Antibody variants against a winged helix-turn-helix protein

The target, a winged helix-turn-helix domain-containing protein from Bacillota: MCTAPVSLSKKYNGLDVNYFTRTVTDDKGDKIHLTAKEFDLLYFLSSHKGQVFTKEQIYENVWGYDNVPDASNLSSFIRKIRLKIEPYPDNPRYIITVWGVGYKFSGEEKP

The starting antibody Fv: VH: QITLKESGPTLVKPTQTLTLTCTVSGFSLTRYKVHWIRQPPGKALEWLGVITAKDEKYYNAAFMSRLTITKDNSKNQVVLTMNNMDPVDTATYYCARIDVRTEMLAYWGQGTLVTVSS VL: DIQMTQSPSSLSASVGDRVTITCKASQDIDGLLAWYQQKPGKAPKLLIYDVSNRYTGVPDRFSGSGYGTDFTFTISSLQPEDIATYFCQQSLDGISTFGQGTKLEIK

Predicted structure:
Amino acid sequence: MCTAPVSLSKKYNGLDVNYFTRTVTDDKGDKIHLTAKEFDLLYFLSSHKGQVFTKEQIYENVWGYDNVPDASNLSSFIRKIRLKIEPYPDNPRYIITVWGVGYKFSGEEKP
Amino acid sequence: QITLKESGPTLVKPTQTLTLTCTVSGFSLTRYKVHWIRQPPGKALEWLGVITAKDEKYYNAAFMSRLTITKDNSKNQVVLTMNNMDPVDTATYYCARIDVRTEMLAYWGQGTLVTVSS
Amino acid sequence: DIQMTQSPSSLSASVGDRVTITCKASQDIDGLLAWYQQKPGKAPKLLIYDVSNRYTGVPDRFSGSGYGTDFTFTISSLQPEDIATYFCQQSLDGISTFGQGTKLEIK
């Protein structure tokens, strides 16, 4: 039985996400600084690429059902992440709004 | 500098089709959405629809049957077409874009008044 | 479809007065609420976003507050140049809905 190392680094066009180091880097190798929760949200969505999550599902999975933020400002939180990782936040390539439903991750993986 | 400017006819007869053009500068239509909004004289703003950077279109249900939004990325133009105009469609028509830091409509054209009458 | 109900529809006040305008959403809008000022013949100007944040260049006398579905816009000391119509707006899911507006006049 052959065991291969499990890679927790995902490379997308323009973005490299590493779970163990909790770092995000761009194509130039520059670190993109995310807060702990910003990283947790990005990692959650990117770990379920293509799956659409409602606001409630995101809160439950990233904050836990007992710790849902009182302000209900997920959209503002997503905006802050997009401003940091998206070349053009009004035409995102990574975190996609599914109108009337929620959000998904759509980054194209590099081979 | 980000600018938007509406152009087209100021007078349209009932039943005719209105075509308005929004010419944008300082940003690319391949990167940003453009919204259309109108305001009847003395009344509230009415959101008409949006065309996204990816050419997706979303319309207000009240206007959906007679409204089309298209664009030409190379000409920096967004076009609003509204069929079967009626005097109640008399309004100032605006195109607008968000500020990505707020996600609110911060960049507006000056607007163009379209009057629908015989 | 999210409706924004704004009150009052018109308001008369003196220079120096505190002015308050309210807006109620038909459902939770995730704090995606803005306030605009519109002068006659001009396009709206963004004043407040995310309920309470002043947009760039907006004077300190303008403020916003609220949570859930109930929102308030305040001018702490009315100035002559503040004569305008004021609108609330929600933008949840990218679709904008506007309040009907409040016409503010100086006595």

The site spans target helices carrying K55, S75 and R79, and loops carrying Y88 to P92, W99 and G100. HC and LC mark the antibody's heavy and light chains, each numbered sequentially; unprefixed residues belong to the target. All structures and binding effects here come from computation, not measurement. Each variant builds on the current lead, initially the starting Fv.

1. Problem: What does T to E at HC position 102 do? Solution: It is predicted to weaken binding greatly. HC T102, in CDR-H3, hydrogen-bonds to R79 through its backbone, and the variant has no reliable pose. A backbone contact alone does not explain why glutamate fares so badly.

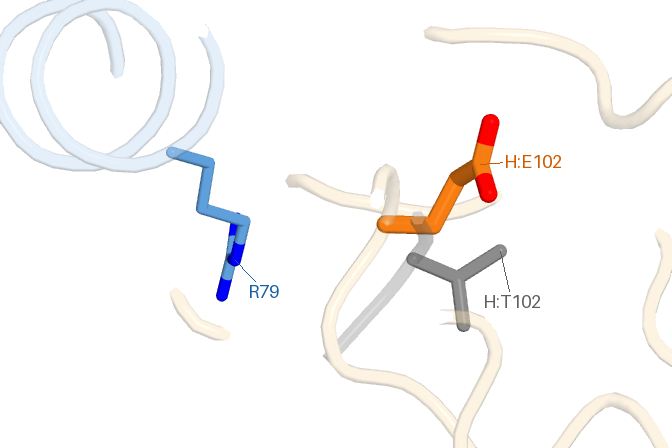
T to E at HC 102 beside R79, with the old side chain gray, the new one orange and target residues blue. In every panel, a dashed line is a polar contact in that particular model; the text follows the consensus of the predictions, so the two can differ.

2. Problem: What about V to L at HC position 50, Y to G at HC 58 and E to I at HC 103? Solution: This is a much poorer predicted binder, with uncertain placement. HC V50 and HC Y58 rest against W99, while HC E103 pairs with R79. Removing an aromatic ring and a salt bridge together may cost too much.

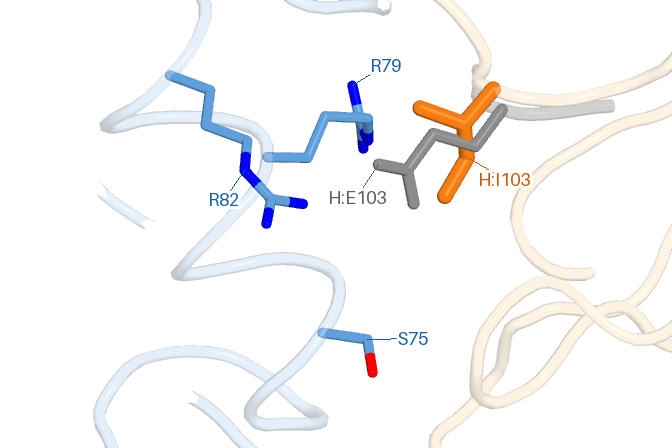
E to I at HC 103, with S75, R79 and R82.

3. Problem: How do R to L at HC position 31 and D to L at LC 93 fare? Solution: They are predicted to strengthen binding, and the variant becomes the current lead. HC L31 stays against Y88 without arginine's hydrogen bond. Where aspartate made little contact, LC L93 nestles against T97 and G100 to Y103, adding a backbone hydrogen bond to G100. Either mutation could be responsible.

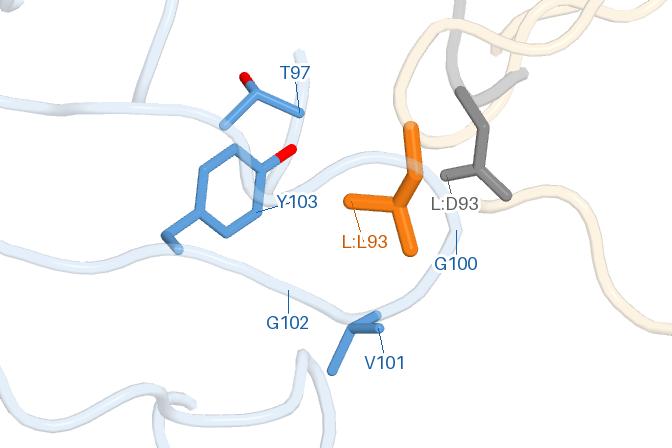
D to L at LC 93, with T97 and G100 to Y103.

4. Problem: What follows from R to K at HC position 101, G to Y at LC 31 and L to I at LC 92? Solution: Predicted binding weakens sharply, and no dependable pose emerges. All three original residues only graze the target. Tyrosine may be too bulky to replace glycine beside S72, but its effect is not isolated.

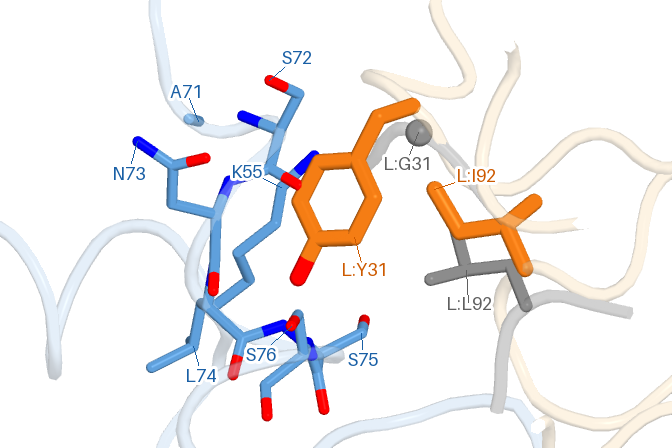
G to Y at LC 31 and L to I at LC 92, overlaid on the earlier pose near S72 and S75.

5. Problem: What do K to R at HC position 33 and D to W at LC 30 do? Solution: They give a far poorer predicted binder that cannot be placed confidently. HC K33 forms a salt bridge with D90, and LC D30 hydrogen-bonds to S75. Larger side chains may fit these polar spots badly.

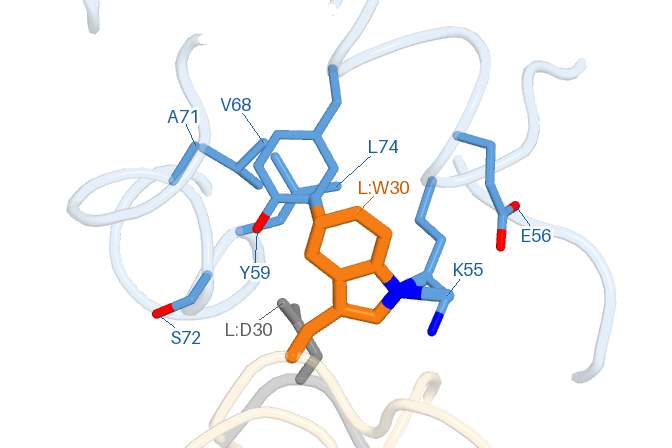
D to W at LC 30, with K55, Y59 and L74.

6. Problem: What happens with R to S at HC position 101? Solution: Predicted binding is essentially unchanged, and the current lead stays. Both residues merely brush R79 and L83, suggesting that the long side chain contributes little.

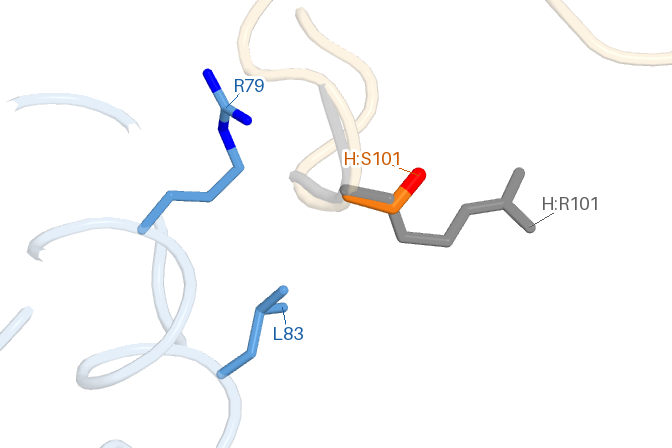
R to S at HC 101, with R79 and L83.

7. Problem: How does D to Q at LC position 28 fare? Solution: It is predicted to weaken binding. This CDR-L1 aspartate forms a salt bridge with K55, whereas neutral glutamine hardly touches it. The negative charge probably matters.

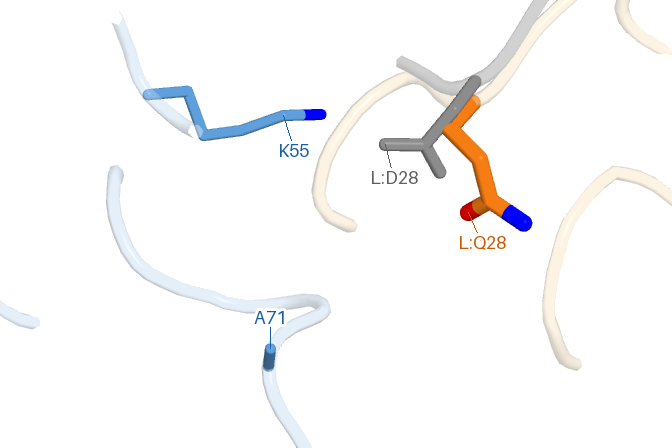
D to Q at LC 28, with K55 and A71.

8. Problem: What about Y to R at HC position 58, E to D at HC 103 and L to D at LC 93? Solution: The variant is a better predicted binder and becomes the current lead. HC R58 still lies against W99, and HC D103 keeps the R79 salt bridge, though not glutamate's link to R82. LC D93 gives up leucine's broad packing but hydrogen-bonds to G100, while LC D30 regains a salt bridge to K55 lost in variant 3. No single mutation can be credited.

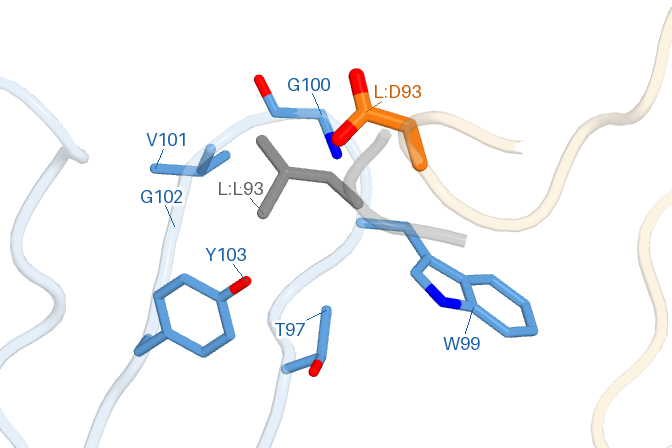
L to D at LC 93, with T97 and W99 to Y103.

9. Problem: What comes of R to I at HC position 58, Y to W at LC 49 and D to R at LC 93? Solution: A much poorer predicted binder results. The W99 and G100 contacts persist, and framework residue LC W49 presses against R79, which tyrosine only skimmed. R79 loses its bonds to HC T102 and HC D103 and gains one to the HC R101 backbone, so tryptophan may disturb this network.

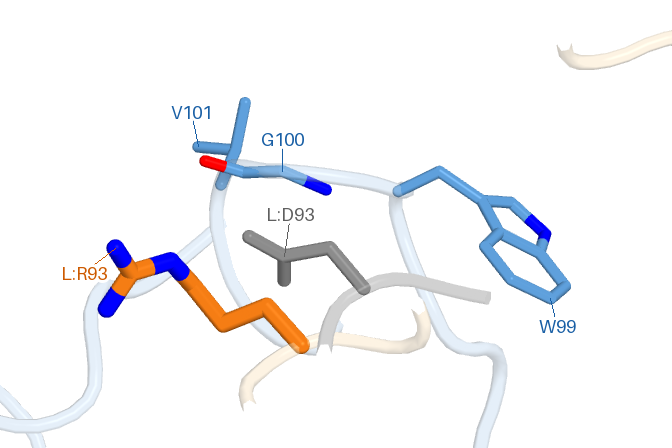
D to R at LC 93, with W99, G100 and V101.

10. Problem: What do L to R at HC position 31 and G to M at LC 94 do? Solution: They are predicted to weaken binding severely, leaving the pose uncertain. HC L31 rests on Y88, and LC G94 lightly touches W99. The starting Fv accommodates HC R31, so suspicion falls on replacing the small, flexible CDR-L3 glycine.

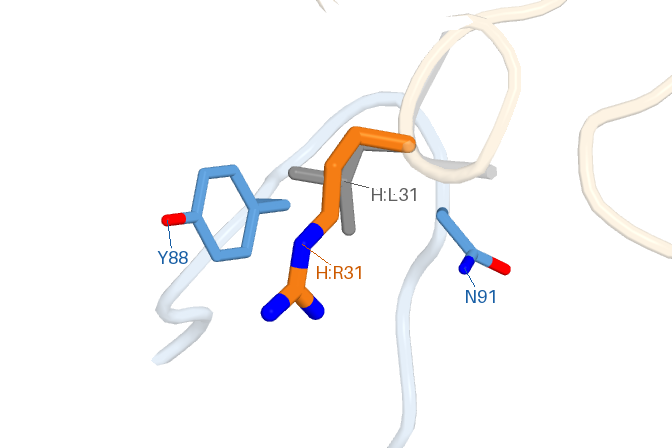
L to R at HC 31, overlaid on the earlier pose near Y88 and N91.

11. Problem: What happens with L to H at HC position 31? Solution: Predicted binding strengthens, making this variant the current lead. Both side chains sit against Y88. Histidine's ring may suit that tyrosine better than leucine does, although the contacts show no clear difference.

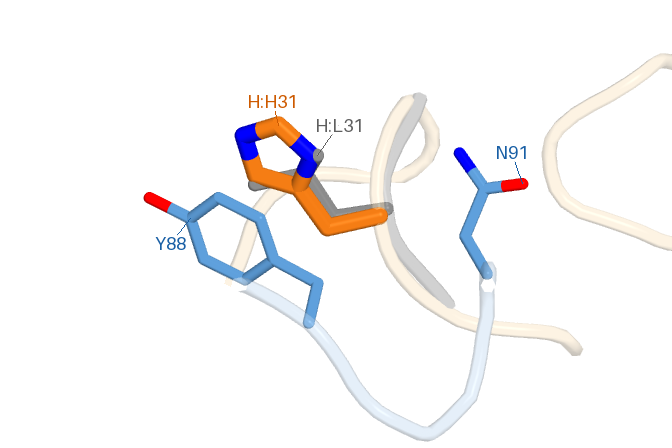
L to H at HC 31, with Y88 and N91.

12. Problem: How do V to I at HC position 34 and D to E at HC 103 fare? Solution: The variant is a comparable predicted binder and is not carried forward. Neither residue at HC 34 makes lasting target contact, and either acid at HC 103 pairs with R79. Charge seems more important there than length.

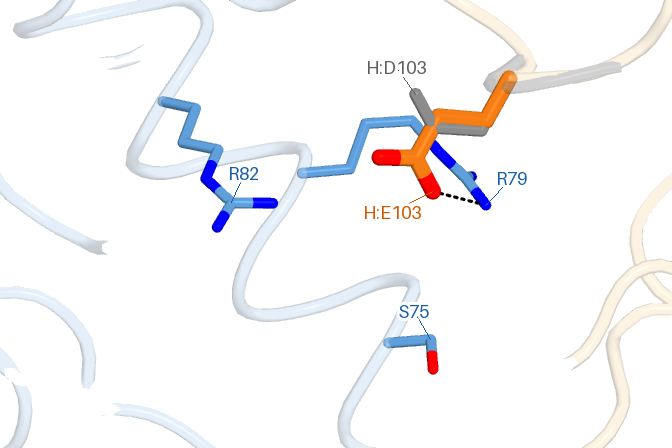
D to E at HC 103, with S75, R79 and R82.

13. Problem: What about E to K at HC position 56, S to D at LC 91 and G to V at LC 94? Solution: This is a far poorer predicted binder. These positions make little or no contact before or after, yet the pose shifts and hydrogen bonds to P92 and R79 disappear. An indirect effect is plausible, perhaps again from replacing LC G94.

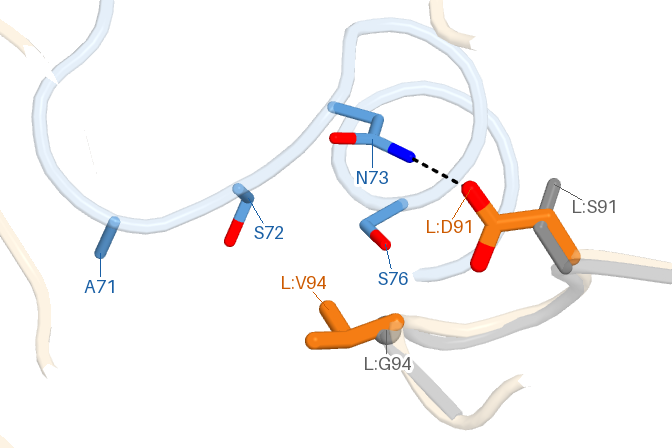
G to V at LC 94 and S to D at LC 91 near N73 and S76, with the old binder overlaid on the new pose.

14. Problem: What follows from R to E at HC position 101 and T to I at HC 102? Solution: Together they are predicted to weaken binding. HC 101 remains peripheral, and HC I102 keeps the backbone bond to R79. However, HC D103 loses its R79 salt bridge and sits near D90, where like charges probably repel.

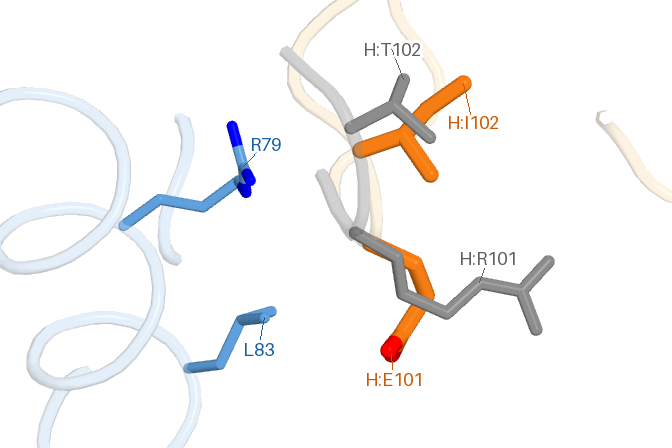
R to E at HC 101 and T to I at HC 102, with R79 and L83.

15. Problem: What comes of T to Y at HC position 30, D to Y at LC 28 and D to G at LC 93? Solution: The result is a poorer predicted binder. HC Y30 preserves the backbone bond to N91, but the LC mutations remove a K55 salt bridge and the G100 hydrogen bond. LC D30 also loses its bonds to S75. These polar losses are the likely cost.

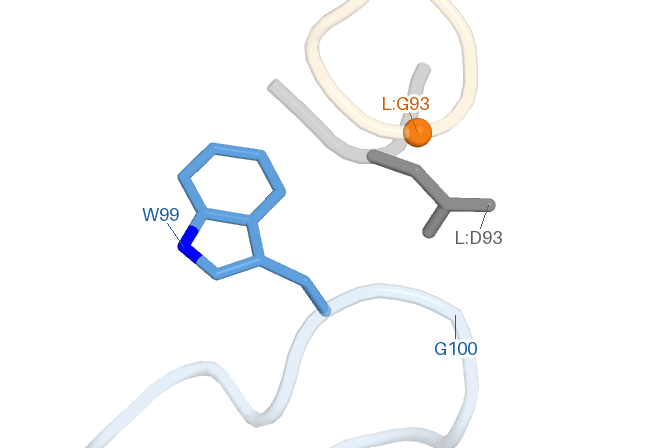
D to G at LC 93, with W99 and G100.

16. Problem: What do K to Y at HC position 33 and D to Q at LC 30 do? Solution: Predicted binding weakens greatly. HC Y33 still touches D90 and LC Q30 hydrogen-bonds to K55, but both salt bridges are gone, as are the bonds to S75. Neutral contacts appear to be poor substitutes for charge pairs.

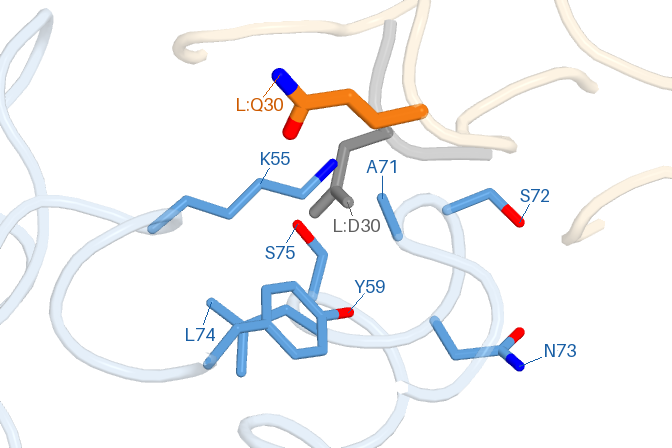
D to Q at LC 30, with K55, N73 and S75.

17. Problem: How do L to I at LC position 32 and D to I at LC 50 fare? Solution: They make a poorer predicted binder. LC I32 meets S75 as leucine does, but nonpolar LC I50 cannot reproduce aspartate's bonds to S76 and R79. R79 also loses its bonds to HC T102 and HC D103, suggesting that LC D50 helps position it.

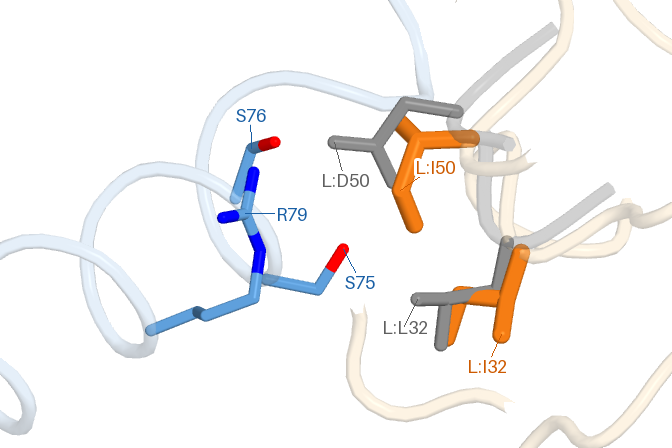
D to I at LC 50 and L to I at LC 32, with S75, S76 and R79.

The best design is variant 11, a far better predicted binder than the start. It carries R to H at HC position 31, Y to R at HC 58 and E to D at HC 103.

Its sequence: VH: QITLKESGPTLVKPTQTLTLTCTVSGFSLTHYKVHWIRQPPGKALEWLGVITAKDEKRYNAAFMSRLTITKDNSKNQVVLTMNNMDPVDTATYYCARIDVRTDMLAYWGQGTLVTVSS VL: DIQMTQSPSSLSASVGDRVTITCKASQDIDGLLAWYQQKPGKAPKLLIYDVSNRYTGVPDRFSGSGYGTDFTFTISSLQPEDIATYFCQQSLDGISTFGQGTKLEIK

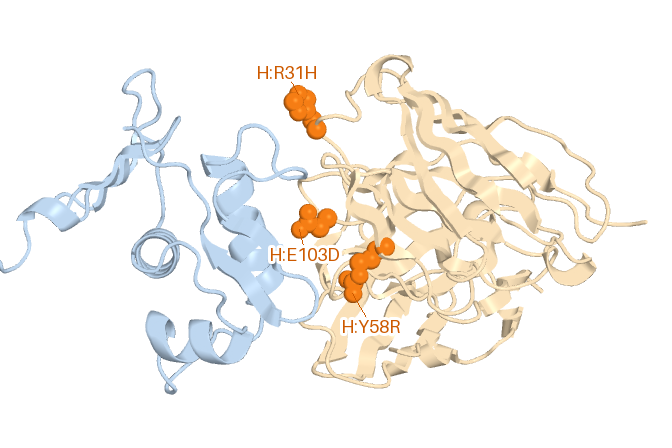
The final complex, with the target pale blue, the binder pale orange and side chains that differ from the start as orange spheres.

The predictions favor a binder that complements the target's charges: acids at LC 28 and LC 30 for K55, acids at LC 50 and HC 103 for R79, and lysine at HC 33 for D90. Around these, they favor histidine at HC 31 against Y88. The modelled interface also uses HC K54 at N91, a large side chain at HC 58 against W99, nonpolar HC V100 against L83 and P89, and LC D93 at G100.

HC 101 tolerates serine, and HC 103 appears to accept either acid. The predictions argue against neutralizing the salt bridges, placing glutamate at HC 102, crowding R79 or replacing LC G94, though much of that evidence comes from combined mutations.